Scientist: A phenylalanine closes the long, greasy helix near the start of our target, a DUF4402 domain-containing protein from Novosphingobium, and a minibinder of 89 residues is modelled against it.

The target sequence is MALIHRGTRIMRKIKHAVAVLVAGFGSLTAPHALAASANTSVVGGTASAQVAAPLQLVAVNALQFGSMAQPQVGGTLTISPSGAISTTGDMGTATAVMQTTARSAASFNVTGIAGMMFTATGVSQVTISNGSARMTVGQFTINGTFSGGQIGANGTYTFNIGGTLTAAAGQAPGTYSGTFPITVAYN

The starting binder is SEEVKREYIRLWSEAFQLLMRLIAGEDEDETARRLDEALERFKKFVKENPGVGEEQRNMYTPSEAPIIAHLIPRDMPEEEAERKVKELQ

Folding the sequences together gives this model.
């Protein structure tokens, strides 16, 4: 009974309201507009807006290259968005001797308005450090598209980011850490 | 002005809550009427206040993810290296 009326008249009204509200709040941001970073928690009558409006991004897992032996030649260790490993130089030997270590792509959960499209933007490379020595991480990859994902019916979307670690010959030992930024915006 | 910005958010939020109620099927005809009225109030407010909502229209949320790698000295004994790897998990 009500489903027949809902499917035609009400659905058109829902689509119209979505268009108006998206245009007025967190609607779209081109990647180049993200240079002016604005983190949005809406204050005031915001309980409704936070449920509905702000696009939120949470890192669920780190990009973990794990433990490896100090390389003699150096090279690269790549983790794909699915977690697959590939190497160049003597990084294959360096990683093979540490098989019990956990390695993973970074994982992110996006929450937002169901059905809305969004864009994810990152950087080309970053540096990680053990306090005195550095390595670079770059060649980031994603298991979606940078031109956008679509927020699911449950208000969420999940994606992974892989990357490539570059180590020099004789890279100093220790724990290297850092961060990489990523931003999301509605289309 | 902060007052104008707060009113923009209030009007937007009112319309959004009615949209959520309409999607949930609550009092469909009444909710649809209230939603129309709230949308008209929001659109009128935007028209009367040029430039309002610019920050809200360009909202985005940056985040940072950790990157971690552990390099173990080449000459560390194998048993010690394995214990170290477990500690670093």
């Amino acid at each position: 009974m009500a489903l027949i009326h809902r499917g035609t008249r009400i659905m058109r009204k829902i689509k119209h309201a979505v268009a108006v509200l998206v245009a007025g709040f967190g609607s779209l941001t081109a990647p180049h507009a993200l240079a002016a970073s604005a983190n949005t928690s809406v204050v005031g009558g915001t309980a409704s807006a936070q449920v509905a409006a702000p696009l939120q991004l949470v890192a669920v897992n780190a990009l973990q290259f794990g433990s490896m032996a100090q390389p003699q030649v150096g090279g690269t260790l790549t983790i794909s968005p699915s977690g697959a490993i590939s190497t160049t130089g003597d990084m294959g030997t360096a990683t093979a001797v540490m098989q019990t270590t956990a390695r993973s792509a970074a994982s992110f959960n996006v929450t937002g308005i169901a059905g809305m499209m969004f864009t994810a933007t990152g950087v080309s490379q970053v540096t990680i450090s053990n306090g005195s020595a550095r390595m670079t991480v770059g060649q980031f990859t994603i298991n979606g598209t940078f031109s956008g994902g679509q927020i699911g019916a449950n208000g969420t979307y999940t994606f992974n980011i892989g990357g490539t670690l570059t180590a020099a010959a004789g890279q100093a030992p220790g724990t290297y850490s850092g961060t990489f930024p990523i931003t999301v915006a509605y289309n | 002005s902060e007052e104008v910005k707060r009113e923009y958010i209030r009007l937007w939020s009112e319309a959004f809550q009615l949209l959520m109620r309409l999607i949930a099927g609550e009092d469909e005809d009444e909710t649809a009427r209230r939603l129309d009225e709230a949308l008209e109030r929001f659109k009128k407010f935007v028209k009367e206040n040029p430039g309002v909502g610019e920050e809200q229209r360009n909202m985005y949320t940056p985040s940072e993810a950790p990157i971690i790698a552990h390099l173990i000295p080449r000459d560390m004994p194998e048993e010690e290296a394995e214990r170290k790897v477990k500690e670093l998990q």

How do they meet?

Colleague: That residue is target Phe25. The binder's first helices lie against its helix, while a binder strand, Thr61 to Ile72, pairs with target strands on both sides. All structures here are computed, and every change in binding is a prediction about the variant's interface, not a measurement.

Scientist: What does Leu22Val do in the binder's first helix?

Colleague: The calculation is indifferent, so the start remains the incumbent, our best design so far. Leucine touches target Ile10 and Ile14, while the shorter valine reaches only Ile14, apparently at little cost.

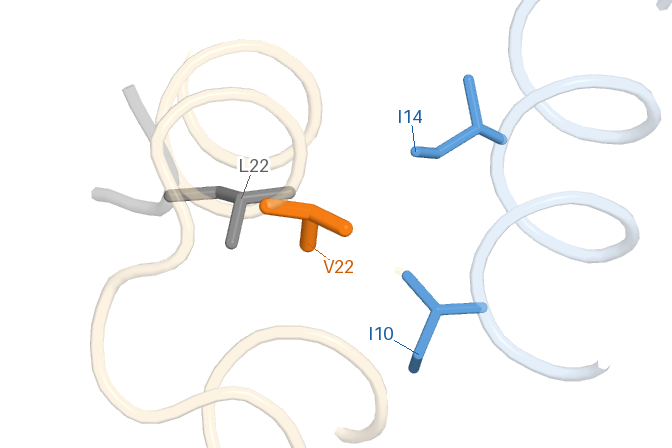
Leu22Val beside target Ile10 and Ile14, with the old side chain gray, the new one orange and target residues blue. Only one of the repeated predictions is pictured each time, with dashes for its possible hydrogen bonds; the description keeps to bonds found in a majority of the models.

Scientist: And Leu71Trp+Arg74Ile, in the strand and the loop after it?

Colleague: It ties with the incumbent. Tryptophan keeps leucine's neighbors, including target Met68, Met135 and Tyr176, and adds others such as Met91 and Leu165. Isoleucine stays against target Gln72 but loses arginine's hydrogen bonding to Gln70. The effects may cancel, or both may be small.

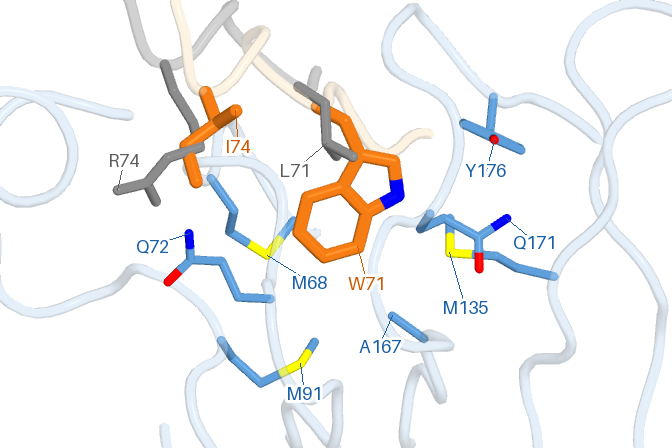
Leu71Trp+Arg74Ile among target Met68, Gln72, Met91, Met135 and Tyr176.

Scientist: What about Ala69Ile+Arg74Lys, in the same stretch?

Colleague: It is neither favored nor disfavored. Isoleucine keeps the backbone bond to target Tyr176 and adds nonpolar contact with Phe65, Met68 and Leu165. Lysine retains only part of the bonding to target Gln70. The extra packing brings this pair no net benefit.

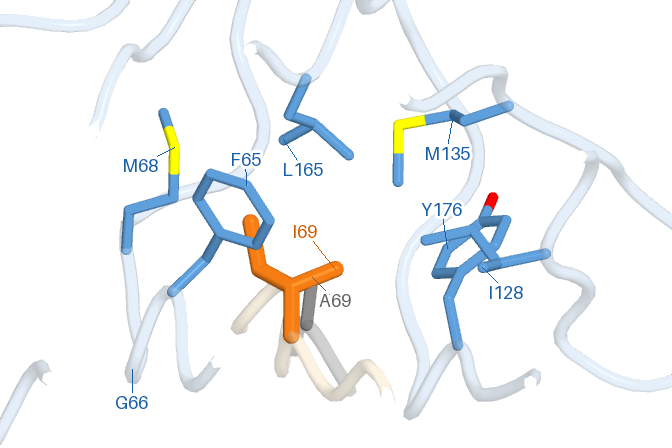
Ala69Ile with target Phe65, Met68, Leu165 and Tyr176.

Scientist: How does Pro73Lys fare, just past the strand?

Colleague: The calculation disfavors it. Proline rests on target Pro173, whereas the lysine variant cannot be placed reliably, so its contacts are unknown. The rigid ring may help shape the strand's exit.

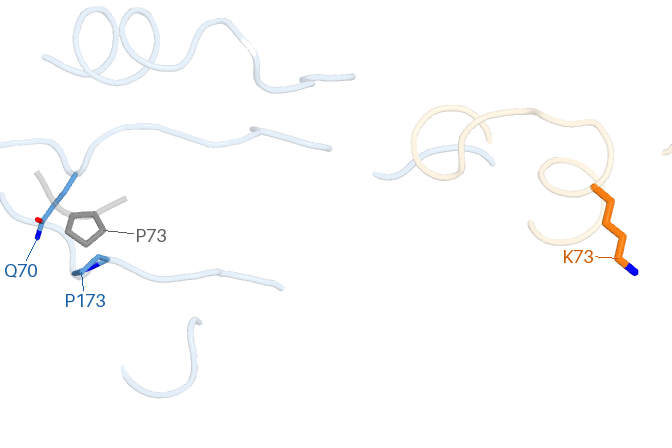
Pro73Lys, overlaid on the earlier pose, near target Gln70 and Pro173.

Scientist: And Glu64Thr, earlier in the strand?

Colleague: The prediction hardly moves. Threonine still touches target Pro181 but gives up glutamate's hydrogen bond to Thr179, suggesting that bond is dispensable.

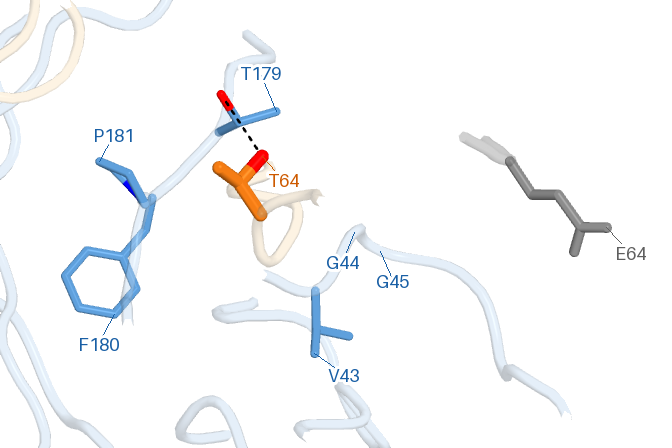
Glu64Thr beside target Thr179, Phe180 and Pro181.

Scientist: What happens with Tyr60Pro, in the loop before the strand?

Colleague: It is favored and becomes the incumbent. Tyrosine lies against target Ala185, while proline only grazes Thr183, Val184 and Ala185. Contacts shift elsewhere, with binder Arg57 meeting target Phe25 as binder Met59 leaves it. The local contacts don't explain the gain, though proline may stiffen the entry into the strand.

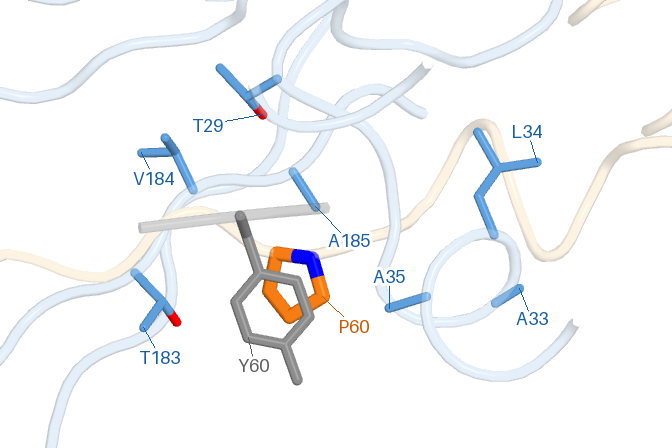
Tyr60Pro near target Thr183, Val184 and Ala185.

Scientist: With Pro60 in place, what about Phe16Met+Glu78Phe, in the first and fourth helices?

Colleague: That pair is disfavored. Methionine keeps target Leu21 but loses Ala47, and the new phenylalanine trades glutamate's contact with target Ala96 for a brush with Val97. Binder Arg74 also loses its salt bridge to target Asp90. Either mutation could be responsible.

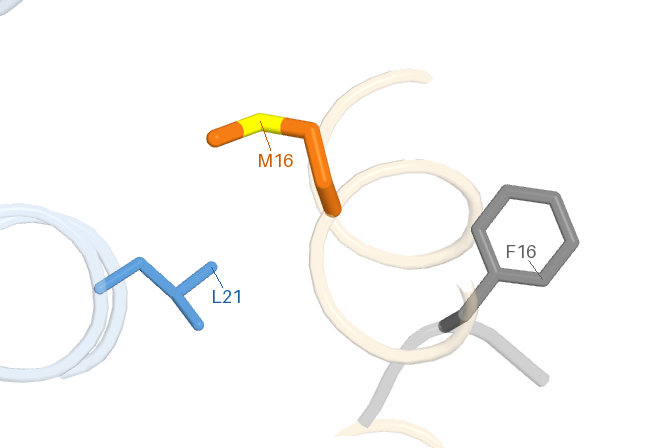
Phe16Met against target Leu21.

Scientist: And Tyr8Phe, in the first helix?

Colleague: The calculation favors it, so Phe8 joins Pro60 in the incumbent. Tyrosine hydrogen-bonds to the backbone of target Gly24, whereas phenylalanine settles against Gly24 and Phe25. A plain aromatic ring probably suits this nonpolar helix end better than one carrying a hydroxyl.

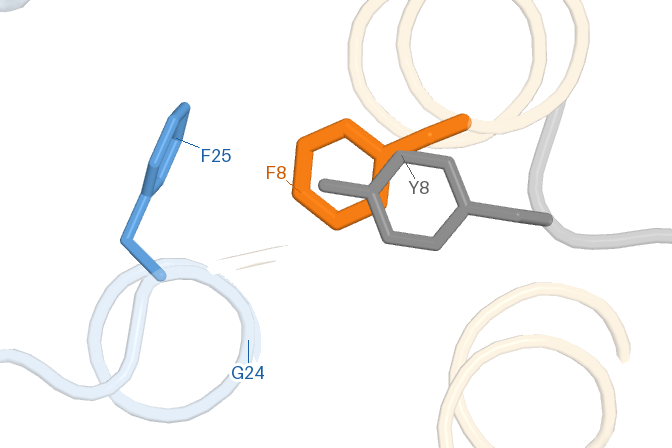
Tyr8Phe beside target Gly24 and Phe25.

Scientist: What does Phe16Leu do alone?

Colleague: It comes out level. Both side chains contact target Leu21 and Val51, so leucine seems an adequate hydrophobic substitute.

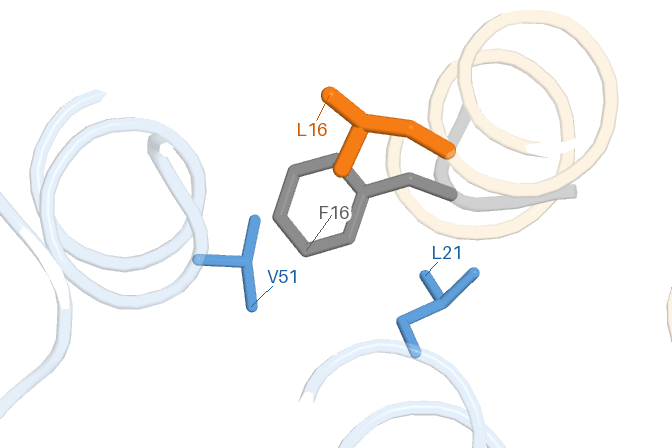
Phe16Leu with target Leu21 and Val51.

Scientist: How about Val85Phe, in the fourth helix?

Colleague: The calculation has no preference. Valine sits among target Ser67, Val97, Met98 and Thr101. The ring keeps Val97 and Thr101 and reaches Thr100, but binder Ile72 loses its packing against target Met68 and Met98. The bulk appears merely to exchange contacts.

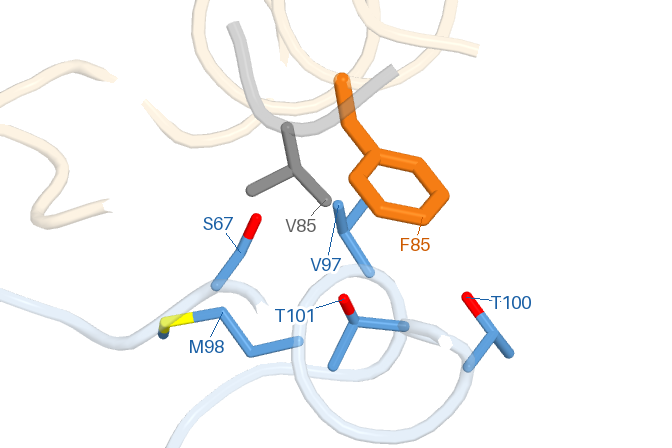
Val85Phe among target Ser67, Val97, Met98, Thr100 and Thr101.

Scientist: And Arg74Val, back in the loop?

Colleague: It is a draw. Valine keeps the main-chain bond to target Gln70 and the contact with Gln72. The hydrogen bond from arginine's side chain goes, and seems to matter little.

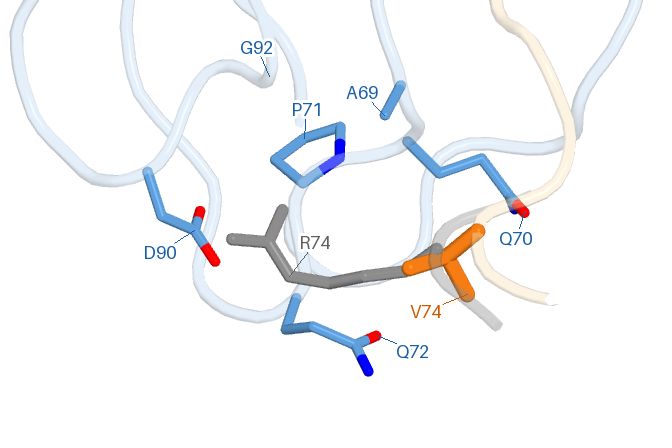
Arg74Val near target Gln70, Gln72 and Asp90.

Scientist: What of Phe8Leu+Pro66Val, in the first helix and the strand?

Colleague: It is strongly disfavored by the calculation. Leucine loses target Phe25 and only skims Gly24, while binder Arg57 loses its bond to the Phe25 backbone. Valine preserves proline's contact with target Ala62 and backbone bond to Leu63. That points toward the lost aromatic ring, but proline's rigidity could matter too.

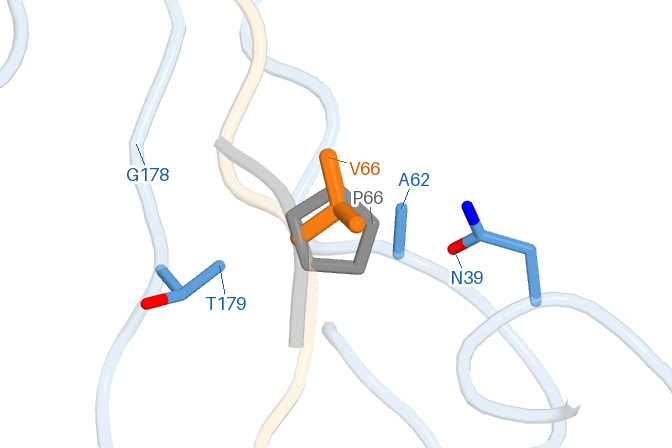
Pro66Val near target Ala62, Gly178 and Thr179.

Scientist: How does Ser63Gly do, within the strand?

Colleague: It matches the incumbent. Serine's hydrogen bond and packing with target Leu57 vanish, but backbone pairing with Ile182 persists and may be all this position needs.

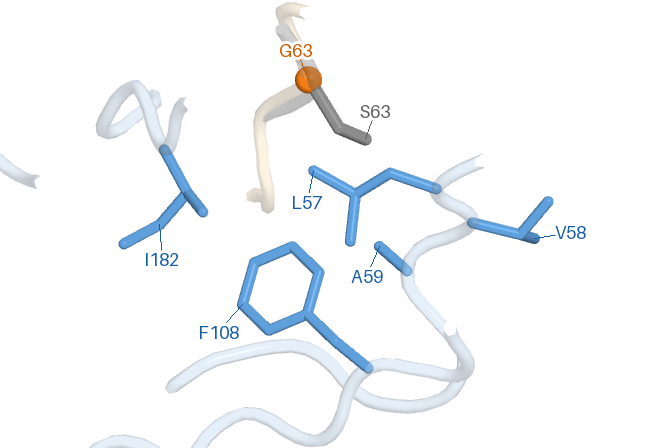
Ser63Gly with target Leu57 and Ile182.

Scientist: And Phe8Ser+Val85Trp, in the first and fourth helices?

Colleague: The calculation disfavors it by a wide margin. Small, polar serine makes no lasting target contact, and tryptophan keeps only target Ser67 of valine's neighbors. Binder Arg57 also loses its bonds to the backbone of target Phe25 and Asn187. Both patches suffer, so the blame cannot be assigned.

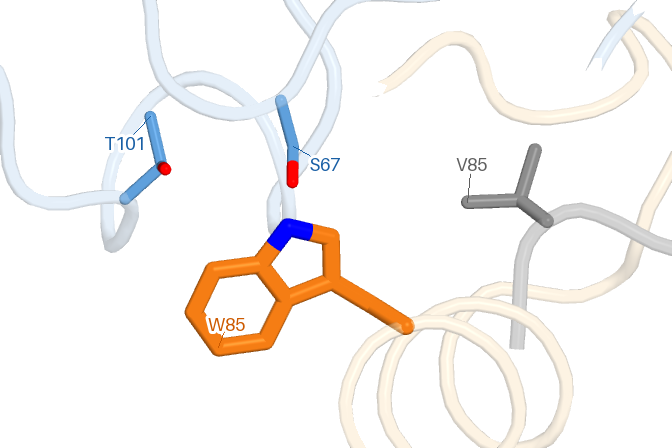
Val85Trp beside target Ser67 and Thr101.

Scientist: What about Gln17His, in the first helix?

Colleague: It is neutral. In this background neither side chain holds a steady contact with the target, which probably explains the tolerance.

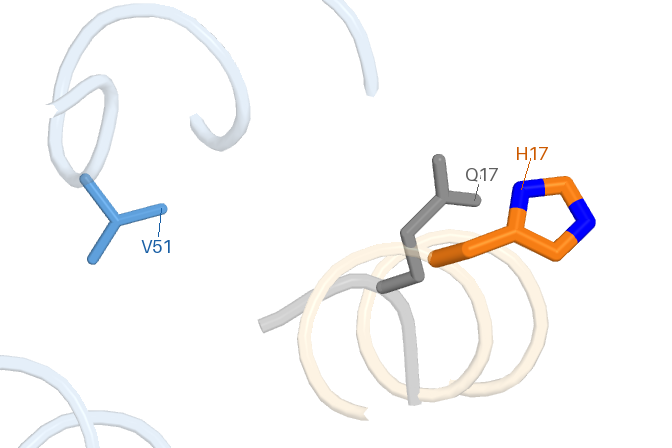
Gln17His with target Val51.

Scientist: And Pro62Glu, near the strand's beginning?

Colleague: Neither version is favored over the other. Proline just brushes target Ile182 and Thr183. Glutamate leans on target Pro181, and binder Glu64 gains contact with Phe180 and Pro181, without a predicted benefit.

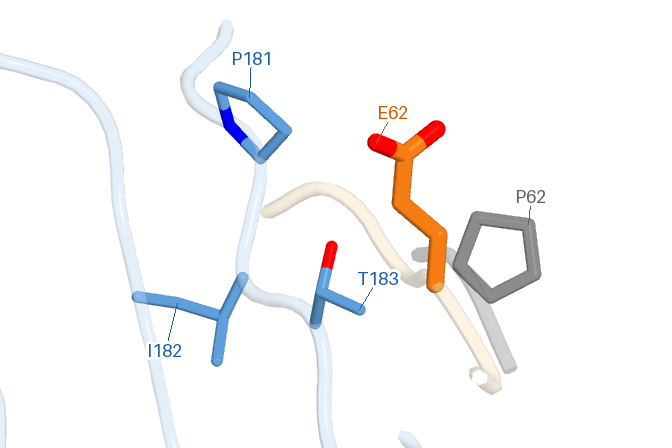
Pro62Glu beside target Pro181, Ile182 and Thr183.

Scientist: How does Gln56Val+Leu71Ala fare, in the third helix and the strand?

Colleague: It is favored by the calculation, and both mutations enter the incumbent. Valine, like glutamine, scarcely reaches target Phe25 and Pro54. Alanine keeps target Pro173 and the backbone bond to Gly174, but gives up Met68, Met135, Gln171 and Tyr176. The contacts don't explain the gain, and neither mutation can take the credit alone.

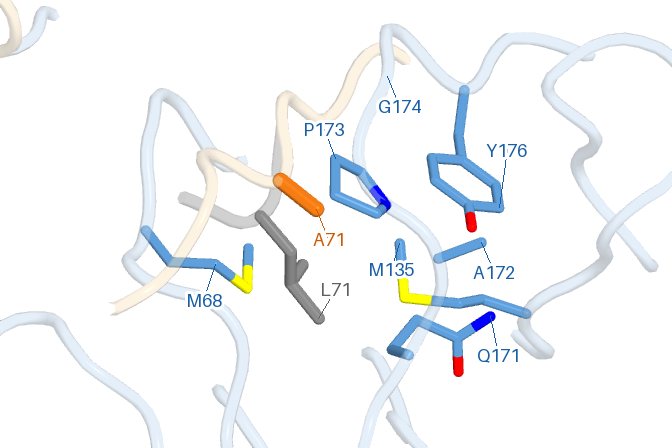
Leu71Ala among target Met68, Met135, Pro173, Gly174 and Tyr176.

Scientist: Which design is best overall?

Colleague: Tyr8Phe+Gln56Val+Tyr60Pro+Leu71Ala, which is strongly favored over the start and has a confidently predicted interface.

Its sequence is SEEVKREFIRLWSEAFQLLMRLIAGEDEDETARRLDEALERFKKFVKENPGVGEEVRNMPTPSEAPIIAHAIPRDMPEEEAERKVKELQ

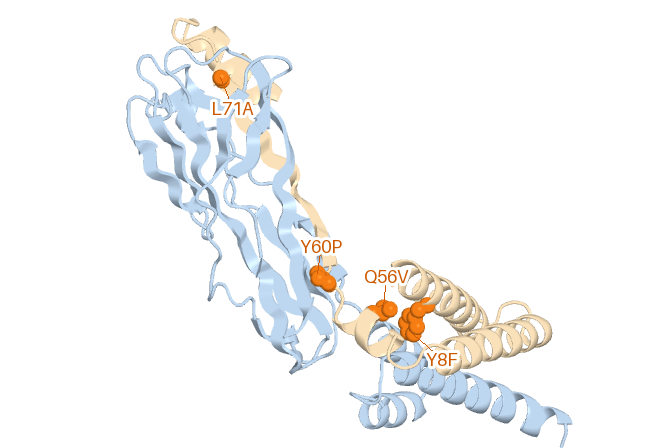
The final complex, with the target pale blue, the binder pale orange and the side chains that differ from the start as orange spheres.

Scientist: So what does this target want from a binder?

Colleague: The predictions favor a strand paired through its backbone, with binder Ala65 and Ile67 against target Phe180 and its nonpolar neighbors. Binder Trp12, Leu19, Leu39 and Phe42 cover the target's greasy helix, while acidic Glu28, Asp29 and Asp36 meet target Arg6 and Lys13. Those side-chain roles rest on modelled contacts alone, since no variant changes them.

Among the varied binder positions, the calculation prefers phenylalanine at 8 against target Phe25, proline at 60 and 73 flanking the strand, and valine at 56 together with alanine at 71. Position 16 accepts phenylalanine or leucine, and 85 valine or phenylalanine. Positions 17, 22, 62, 63, 64 and 74 tolerate the substitutions tried, and extra contacts alone do not ensure better predicted binding. The changes to avoid are Pro73Lys, Phe16Met+Glu78Phe and, above all, the combinations that remove the aromatic ring at position 8.